The target is a bacterial PilZ domain-containing protein. Its binding site spans a short helix, the adjoining strands and nearby loops, and mixes aromatic and aliphatic side chains with charged ones.

Target sequence: MRQHPRITFRSLFRIKVSRAEDDQLIGYVGDISEGGLRMLGDRLLEPGSEHHLRLRMRDRHGEMRHVDIQVTCQWSAENTRTGHIESGLALKGESVAYNRLLADMRYKPAR

Starting sequence of the 73-residue minibinder: QEEEEDERDEKIEKLLEELAKALREFKKAKKEGSPSIKEALFELLKEFRKIAKVMDEKELSFFIRFFIAELAQ

Folding the sequences together gives this model.
């Protein structure tokens, strides 16, 4: 029998996505990996379009950090369950700061 | 200024956890047909009101869609 998922909203605001040019909030990260991210927002993006984004997250010490990245939109579509627009964004090039952000997000203290 | 934003973010995180607990209690009461469903709904709306007072318009607009989707399940 499938385990019922726990309801939590905390992760929804973990990583904020802003347009780097004017720091306007445009969405939140749903999933993030070495190659890119899935953004939850309110506007469809054109596949192939390029964007300069600012990611904001608290690090393991509670301090707000930001990382600017360039991405290419791979796909964009409405999530029928929530009504949000989801966009698959591929990272352009490499970013040490982005990789460090991923490491902080994935950090697990020893038990 | 950064300290004030940190405190607001922490407050929002705590309120979201309280809302999630209230939502779980409401969904449990609804599933079981409990006579306490009205009280659970009232507490859920009370927690939602607390969050709505702290979130700005864009945050609330983004969040409320997830909230409604969870209620519809």
């Amino acid at each position: 029998m499938r385990q019922h998922p726990r309801i939590t909203f905390r992760s929804l605001f973990r990583i904020k996505v802003s347009r780097a040019e004017d720091d306007q909030l445009i969405g939140y990260v749903g999933d993030i990996s070495e190659g890119g991210l899935r953004m939850l927002g309110d506007r469809l993006l054109e596949p192939g379009s390029e964007h300069h984004l600012r990611l904001r997250m608290r690090d393991r010490h509670g301090e707000m950090r930001h990382v600017d990245i360039q991405v290419t939109c791979q796909w964009s579509a409405e999530n029928t369950r929530t009504g949000h627009i989801e966009s698959g964004l591929a990272l352009k090039g490499e970013s040490v700061a982005y990789n460090r952000l991923l490491a902080d997000m994935r950090y697990k203290p020893a038990r | 200024q950064e300290e004030e934003e940190d405190e607001r973010d922490e407050k929002i995180e705590k309120l979201l956890e309280e809302l999630a607990k209230a939502l779980r209690e409401f969904k449990k009461a609804k599933k079981e047909g409990s006579p306490s469903i009205k009280e659970a709904l009232f507490e859920l709306l009370k927690e939602f009101r607390k969050i709505a007072k702290v979130m700005d318009e864009k945050e609330l607009s983004f969040f409320i869609r997830f909230f409604i989707a969870e209620l519809a399940q």

The binder faces the site with its first and third helices. All complexes described here are computer models, so every binding outcome is a prediction rather than a measurement. Each trial mutates the incumbent, the best design up to that point.

In trial 1, the p.Leu19Arg variant looks, by prediction, like a worse binder than the incumbent. Leu19, in the first helix, rests against target Phe9, whereas the arginine variant finds no reliable placement. A charged side chain probably suits this nonpolar contact poorly.

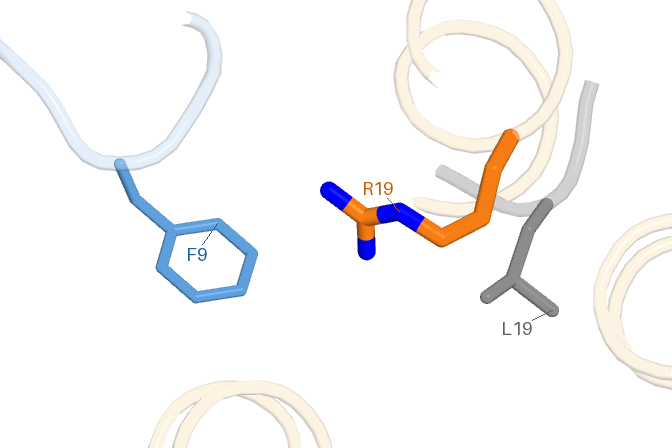
The p.Leu19Arg mutation beside target Phe9, with the old side chain gray, the new one orange and target residues blue. In every panel, a dashed line is a polar contact in that particular model; a bond that most other predictions lack is treated as absent in the text.

In trial 2, p.Phe62Ser yields a binder predicted to grip the target less firmly. From the third helix, Phe62 lies against target Phe13, Tyr28, Leu40 and His84 and makes a backbone hydrogen bond with His84. With serine, the binding mode becomes uncertain, presumably because so small and polar a residue cannot cover this surface.

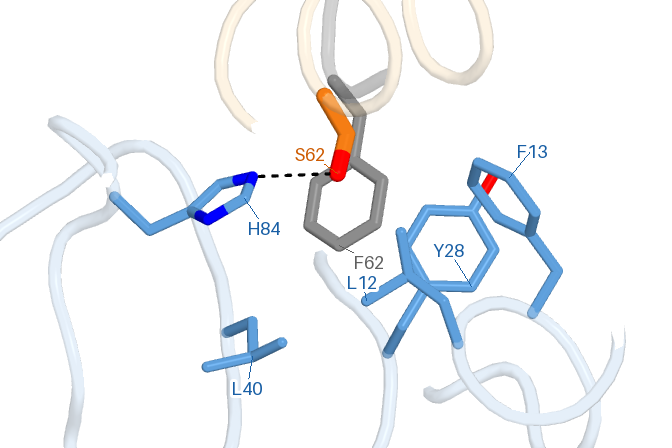
The p.Phe62Ser mutation with target Phe13, Tyr28, Leu40 and His84.

In trial 3, one would expect the p.Glu10Lys variant to bind more tightly than the incumbent. Glu10, in the first helix, has no lasting target contact. Lysine leans against target Arg58, as binder Glu13 now does, while binder Leu23 and Arg24 lose contacts with target Ile7. The added packing may outweigh the repulsion between lysine and arginine. The variant becomes the incumbent.

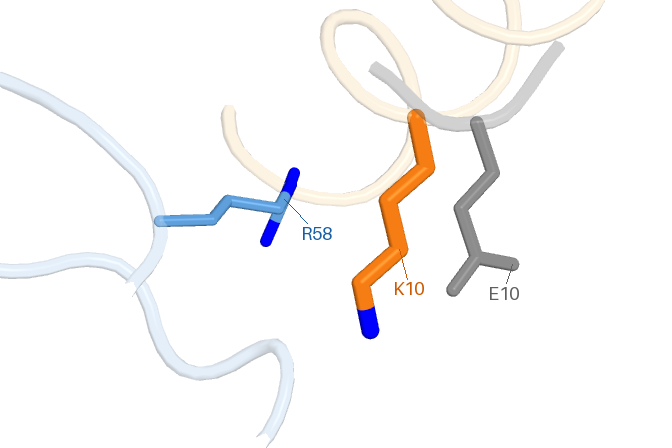
The p.Glu10Lys mutation beside target Arg58.

In trial 4, p.Glu59Tyr is predicted to hinder binding. Glu59, in the third helix, forms a salt bridge with target Lys16. Neutral tyrosine cannot supply that charge pairing, which may explain why the variant has no dependable docking position.

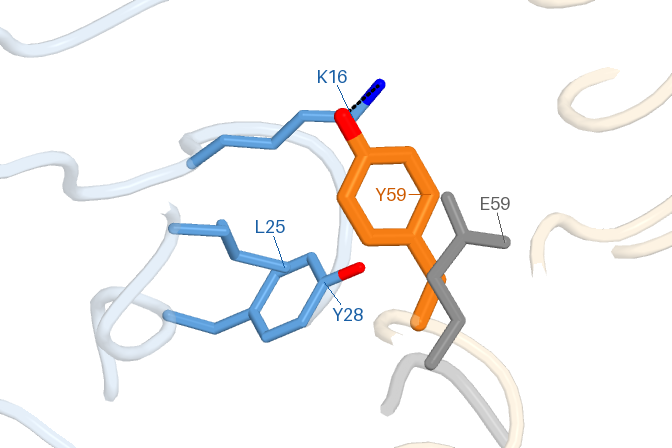
The p.Glu59Tyr mutation with target Lys16, Leu25 and Tyr28.

In trial 5, combining p.Lys58Val and p.Phe62Glu likely disfavors complex formation strongly, according to the model. Binder Lys58, in the third helix, touches target Leu25 and hydrogen-bonds to its backbone, while Phe62 covers target Gly27, Tyr28, Gly41, Asp42 and His84. The variant cannot be placed with confidence. Valine lacks lysine's reach, and glutamate would bring negative charge near Asp42, so either could be responsible.

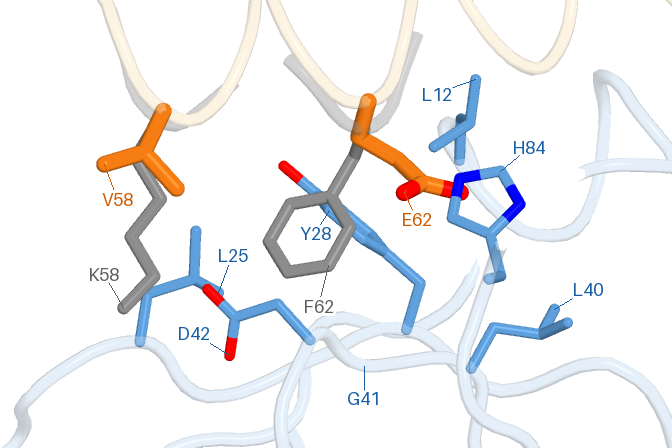
The p.Lys58Val and p.Phe62Glu variant superposed on the incumbent's pose, with target Leu25, Tyr28, Asp42 and His84.

In trial 6, under p.Lys31Val and p.Phe62Tyr, predicted affinity goes down, and the binder's placement is again uncertain. Lys31, in the first helix, has no regular target partner. Tyrosine preserves the ring at position 62 but adds a hydroxyl that may be hard to accommodate near target Gly27 and Gly41. The pairing leaves that explanation untested.

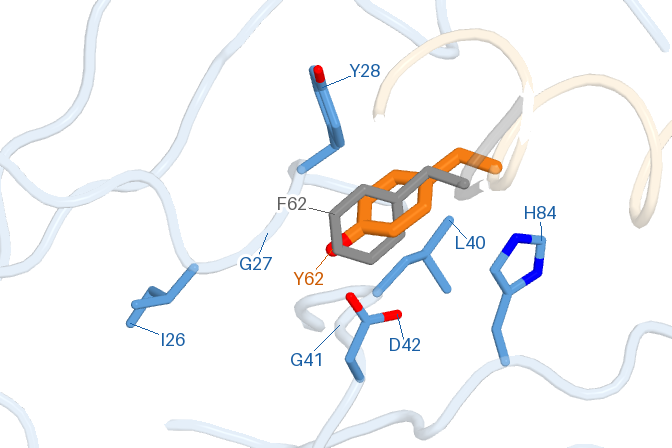
The p.Phe62Tyr mutation with target Gly27, Tyr28, Gly41 and His84.

In trial 7, the variant carrying p.Ala20Ser and p.Phe63Leu looks like a better binder in the model. Ala20, in the first helix, makes no consistent contact, but serine meets target Thr8 and hydrogen-bonds to the backbone of Phe9. In the third helix, Phe63 touches target Phe9, while leucine reaches both Phe9 and Phe13. Binder Leu16 also gains packing against target Phe9 and Arg10. A new hydrogen bond and a better nonpolar fit could each contribute, and both mutations are kept.

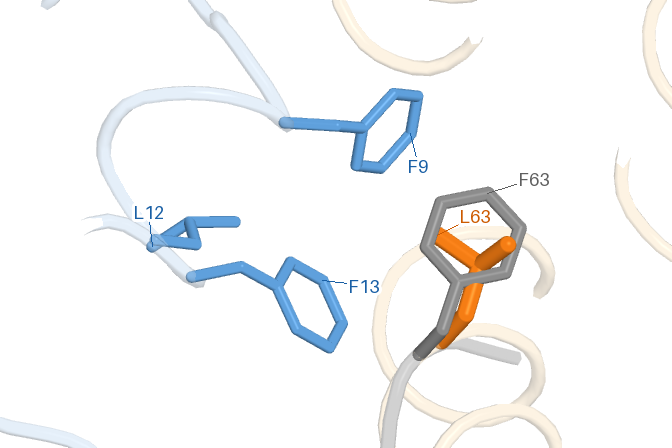
The p.Phe63Leu mutation with target Phe9, Leu12 and Phe13.

In trial 8, p.Leu19Tyr yields a binder expected to grip the target less firmly. Tyrosine fails to maintain leucine's contact with target Phe9, and nearby binder Leu16 loses Phe9 and Arg10. Together with the arginine result, this suggests that position 19 prefers a compact nonpolar side chain.

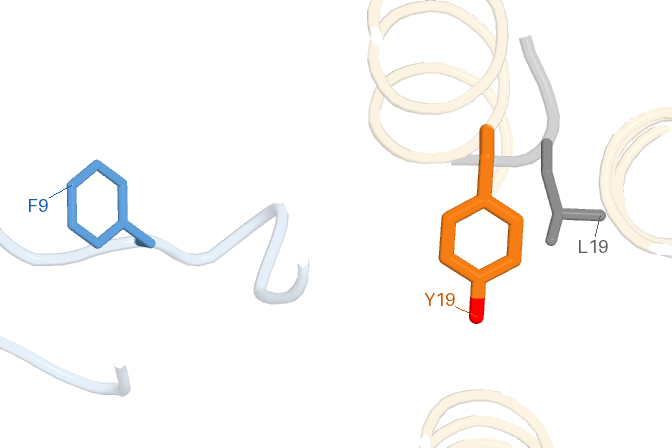
The p.Leu19Tyr mutation beside target Phe9.

In trial 9, one would expect the variant with p.Glu17Val and p.Arg65Met to bind more tightly. In the first helix, valine replaces a salt bridge to target Arg10 with packing against that residue. In the third, methionine keeps arginine's contact with target His84 but gives up a hydrogen bond to the Gly83 backbone. Binder Phe62 gains target Leu25 and Asp42, and binder Phe66 gains Phe13. Broader packing may compensate for the lost polar bonds, although neither mutation can be credited alone. Both are carried forward.

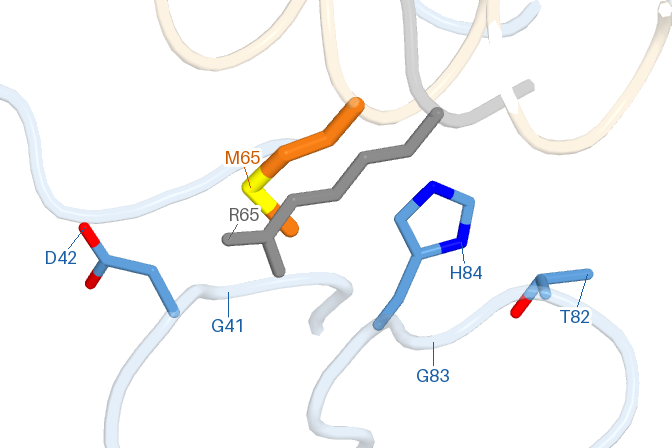
The p.Arg65Met mutation with target Thr82, Gly83 and His84.

In trial 10, p.Lys58Trp is predicted to hinder binding severely. Binder Lys58 now lies along target Leu25 and forms a salt bridge with Asp42, whereas the tryptophan variant has no reliable pose. A rigid, neutral ring probably cannot replace a flexible chain that combines packing with a positive tip.

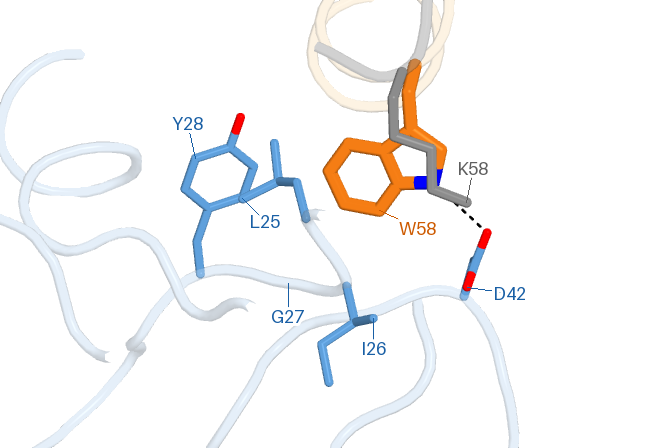
The p.Lys58Trp mutation with target Leu25, Tyr28 and Asp42.

In trial 11, p.Asp6Tyr together with p.Phe62Ala likely disfavors formation of the modeled complex by a wide margin. Asp6, early in the first helix, pairs with target Arg58, and Phe62 spreads over target Phe13, Leu25 through Tyr28, Gly41 and Asp42. The variant's binding mode is unresolved. Losing the acid, the ring or both could account for this.

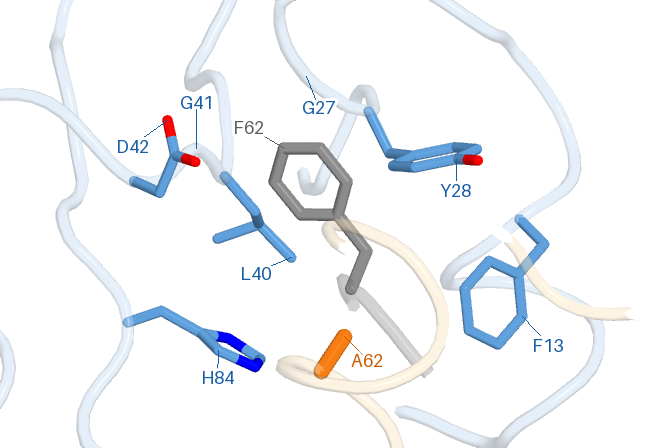
The p.Phe62Ala mutation with target Phe13, Tyr28, Gly41 and Asp42.

In trial 12, under p.Arg24Glu, predicted affinity goes up. Neither side chain at this first-helix position holds a steady contact with the target, so contacts do not explain the gain. A longer-range electrostatic effect is possible. The variant becomes the incumbent.

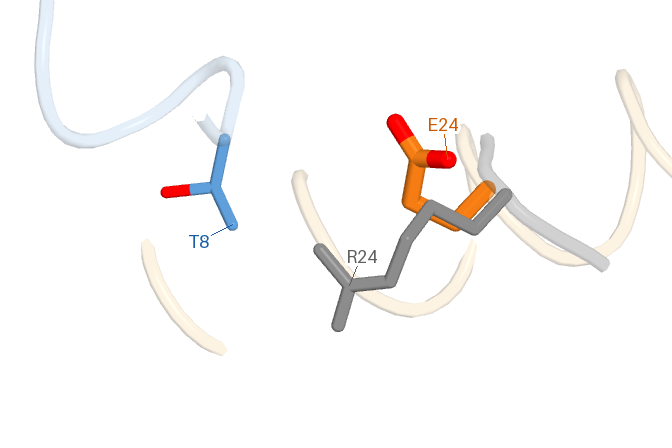
The p.Arg24Glu mutation near target Thr8.

In trial 13, the p.Val17Lys variant looks like a much worse binder in the model. Lysine touches target Arg10, as valine does, but brings like charges together, and binder Phe62 loses target Leu25 and Ile26 as its contacts shift. Repulsion is a plausible cause, though the favorable lysine at binder position 10 shows that its cost depends on the setting.

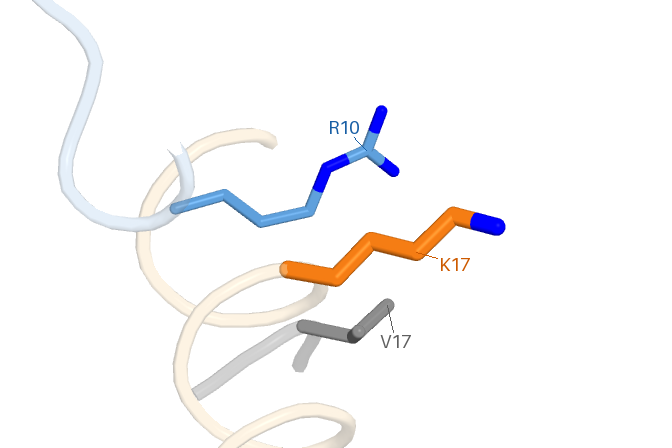
The p.Val17Lys mutation beside target Arg10.

In trial 14, p.Glu59Lys yields a binder predicted to grip the target far less firmly. The acid that pairs with target Lys16 becomes a base, and no trustworthy pose emerges. Removing this charge with tyrosine is unfavorable and reversing it is more so, which points to a need for an acid.

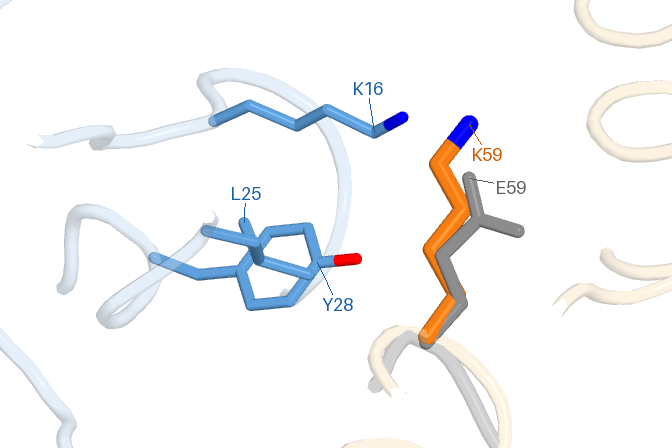
The p.Glu59Lys variant superposed on the incumbent's pose, with target Lys16, Leu25 and Tyr28.

In trial 15, one would expect the p.Lys38Glu variant to bind much more weakly. Position 38, in the second helix, makes no stable target contact with either side chain. Binder Ser20 loses target Arg10 and binder Ala69 loses His84, suggesting an indirect effect, but the size of the penalty is unexplained.

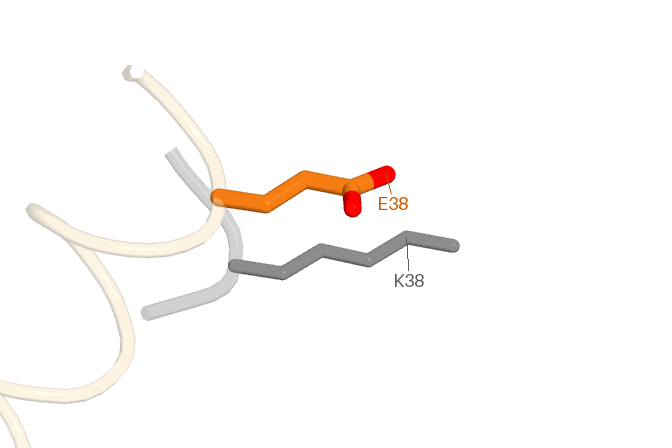
The p.Lys38Glu mutation, with no target residue close enough to draw.

In trial 16, p.Glu5Gln is predicted to be roughly binding-neutral. Neither residue engages the target from the start of the first helix, so this charge appears dispensable. The incumbent stays.

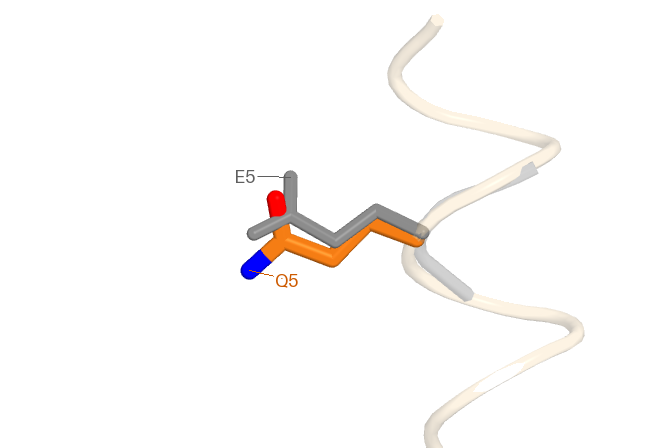
The p.Glu5Gln mutation, with no target residue nearby.

In trial 17, p.Ser61Gln likely leaves formation of the modeled complex about unchanged. Although position 61 adjoins binder Phe62, neither polar side chain has a steady target partner. The mutation is not adopted.

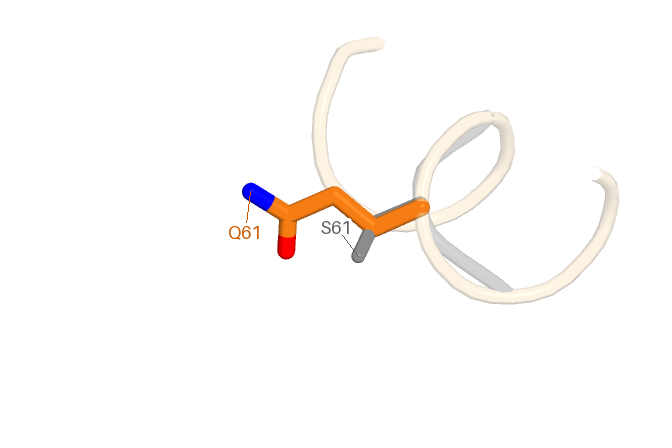
The p.Ser61Gln mutation, with no target residue in range.

In trial 18, under p.Glu18Pro and p.Lys38Glu, predicted affinity goes down. Neither position holds a target contact before or after, and new salt bridges from binder Asp9 to target Lys16 and Arg56 do not rescue the variant. Proline can disrupt a helix, but p.Lys38Glu is already unfavorable alone, so the loss cannot be assigned to proline.

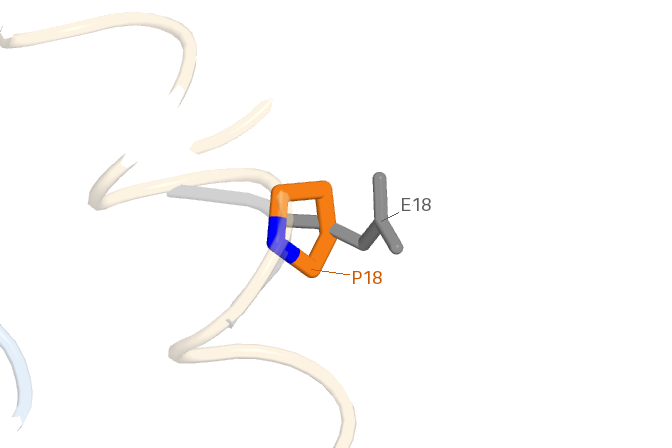
The p.Glu18Pro mutation, with no target residue close by.

In trial 19, the variant carrying p.Glu13Ala and p.Leu63Met looks like a much worse binder by prediction. Alanine loses the packing and salt bridge that Glu13, in the first helix, makes with target Arg58. Methionine keeps leucine's contact with target Phe13 but loses Phe9. Either loss could matter.

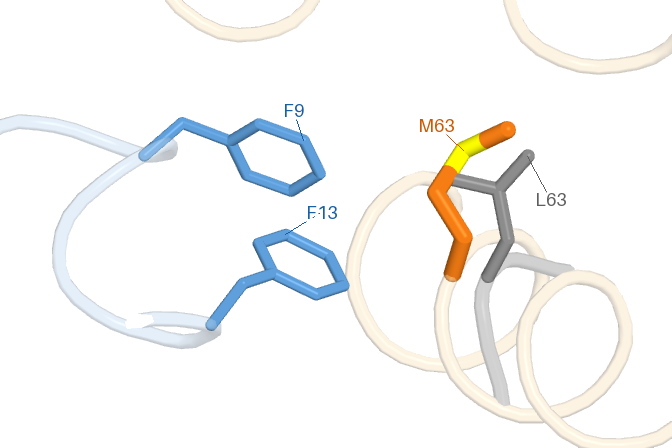
The p.Leu63Met mutation with target Phe9 and Phe13.

The best design overall is the incumbent from trial 12, carrying p.Glu10Lys, p.Glu17Val, p.Ala20Ser, p.Arg24Glu, p.Phe63Leu and p.Arg65Met. It is predicted to bind far better than the starting design, with a confidently modeled interface.

Final sequence: QEEEEDERDKKIEKLLVELSKALEEFKKAKKEGSPSIKEALFELLKEFRKIAKVMDEKELSFLIMFFIAELAQ

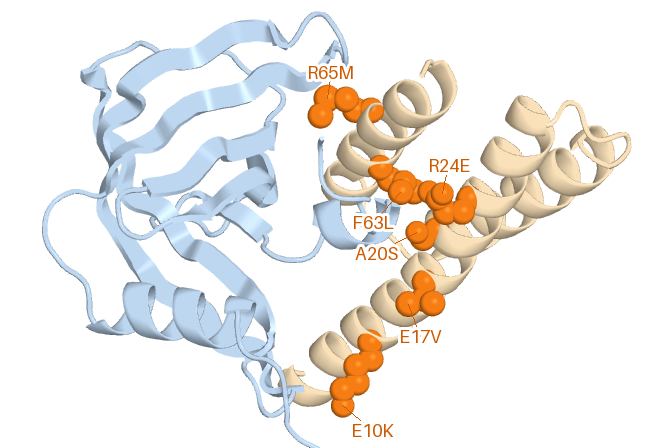
The final complex, with the target pale blue, the binder pale orange and side chains that differ from the start as orange spheres.

For this target, the predictions favor a nonpolar center bordered by matched charges. Binder Leu16, Leu19, Leu23, Leu63, Phe66 and Phe67 surround target Phe9 and Phe13, while Phe62 covers the surface around Tyr28 and Gly41. At the edges, the models favor an acid at binder position 59 for target Lys16 and lysine at 58 beside target Leu25, and they retain acids at 6 and 13 for target Arg58. Lys10 and Glu24 are each favored individually. Ser20 and Val17, against target Arg10, Met65, against His84, and Leu63 are supported only through paired mutations.

The predictions argue against arginine or tyrosine at binder position 19, lysine at 17, tryptophan at 58 and loss of the acid at 59. They also discourage replacing Phe62, although only serine is tested there alone. Positions 5 and 61 tolerate the polar substitutions tried, but glutamate at 38 is best avoided, even though it lies away from the interface.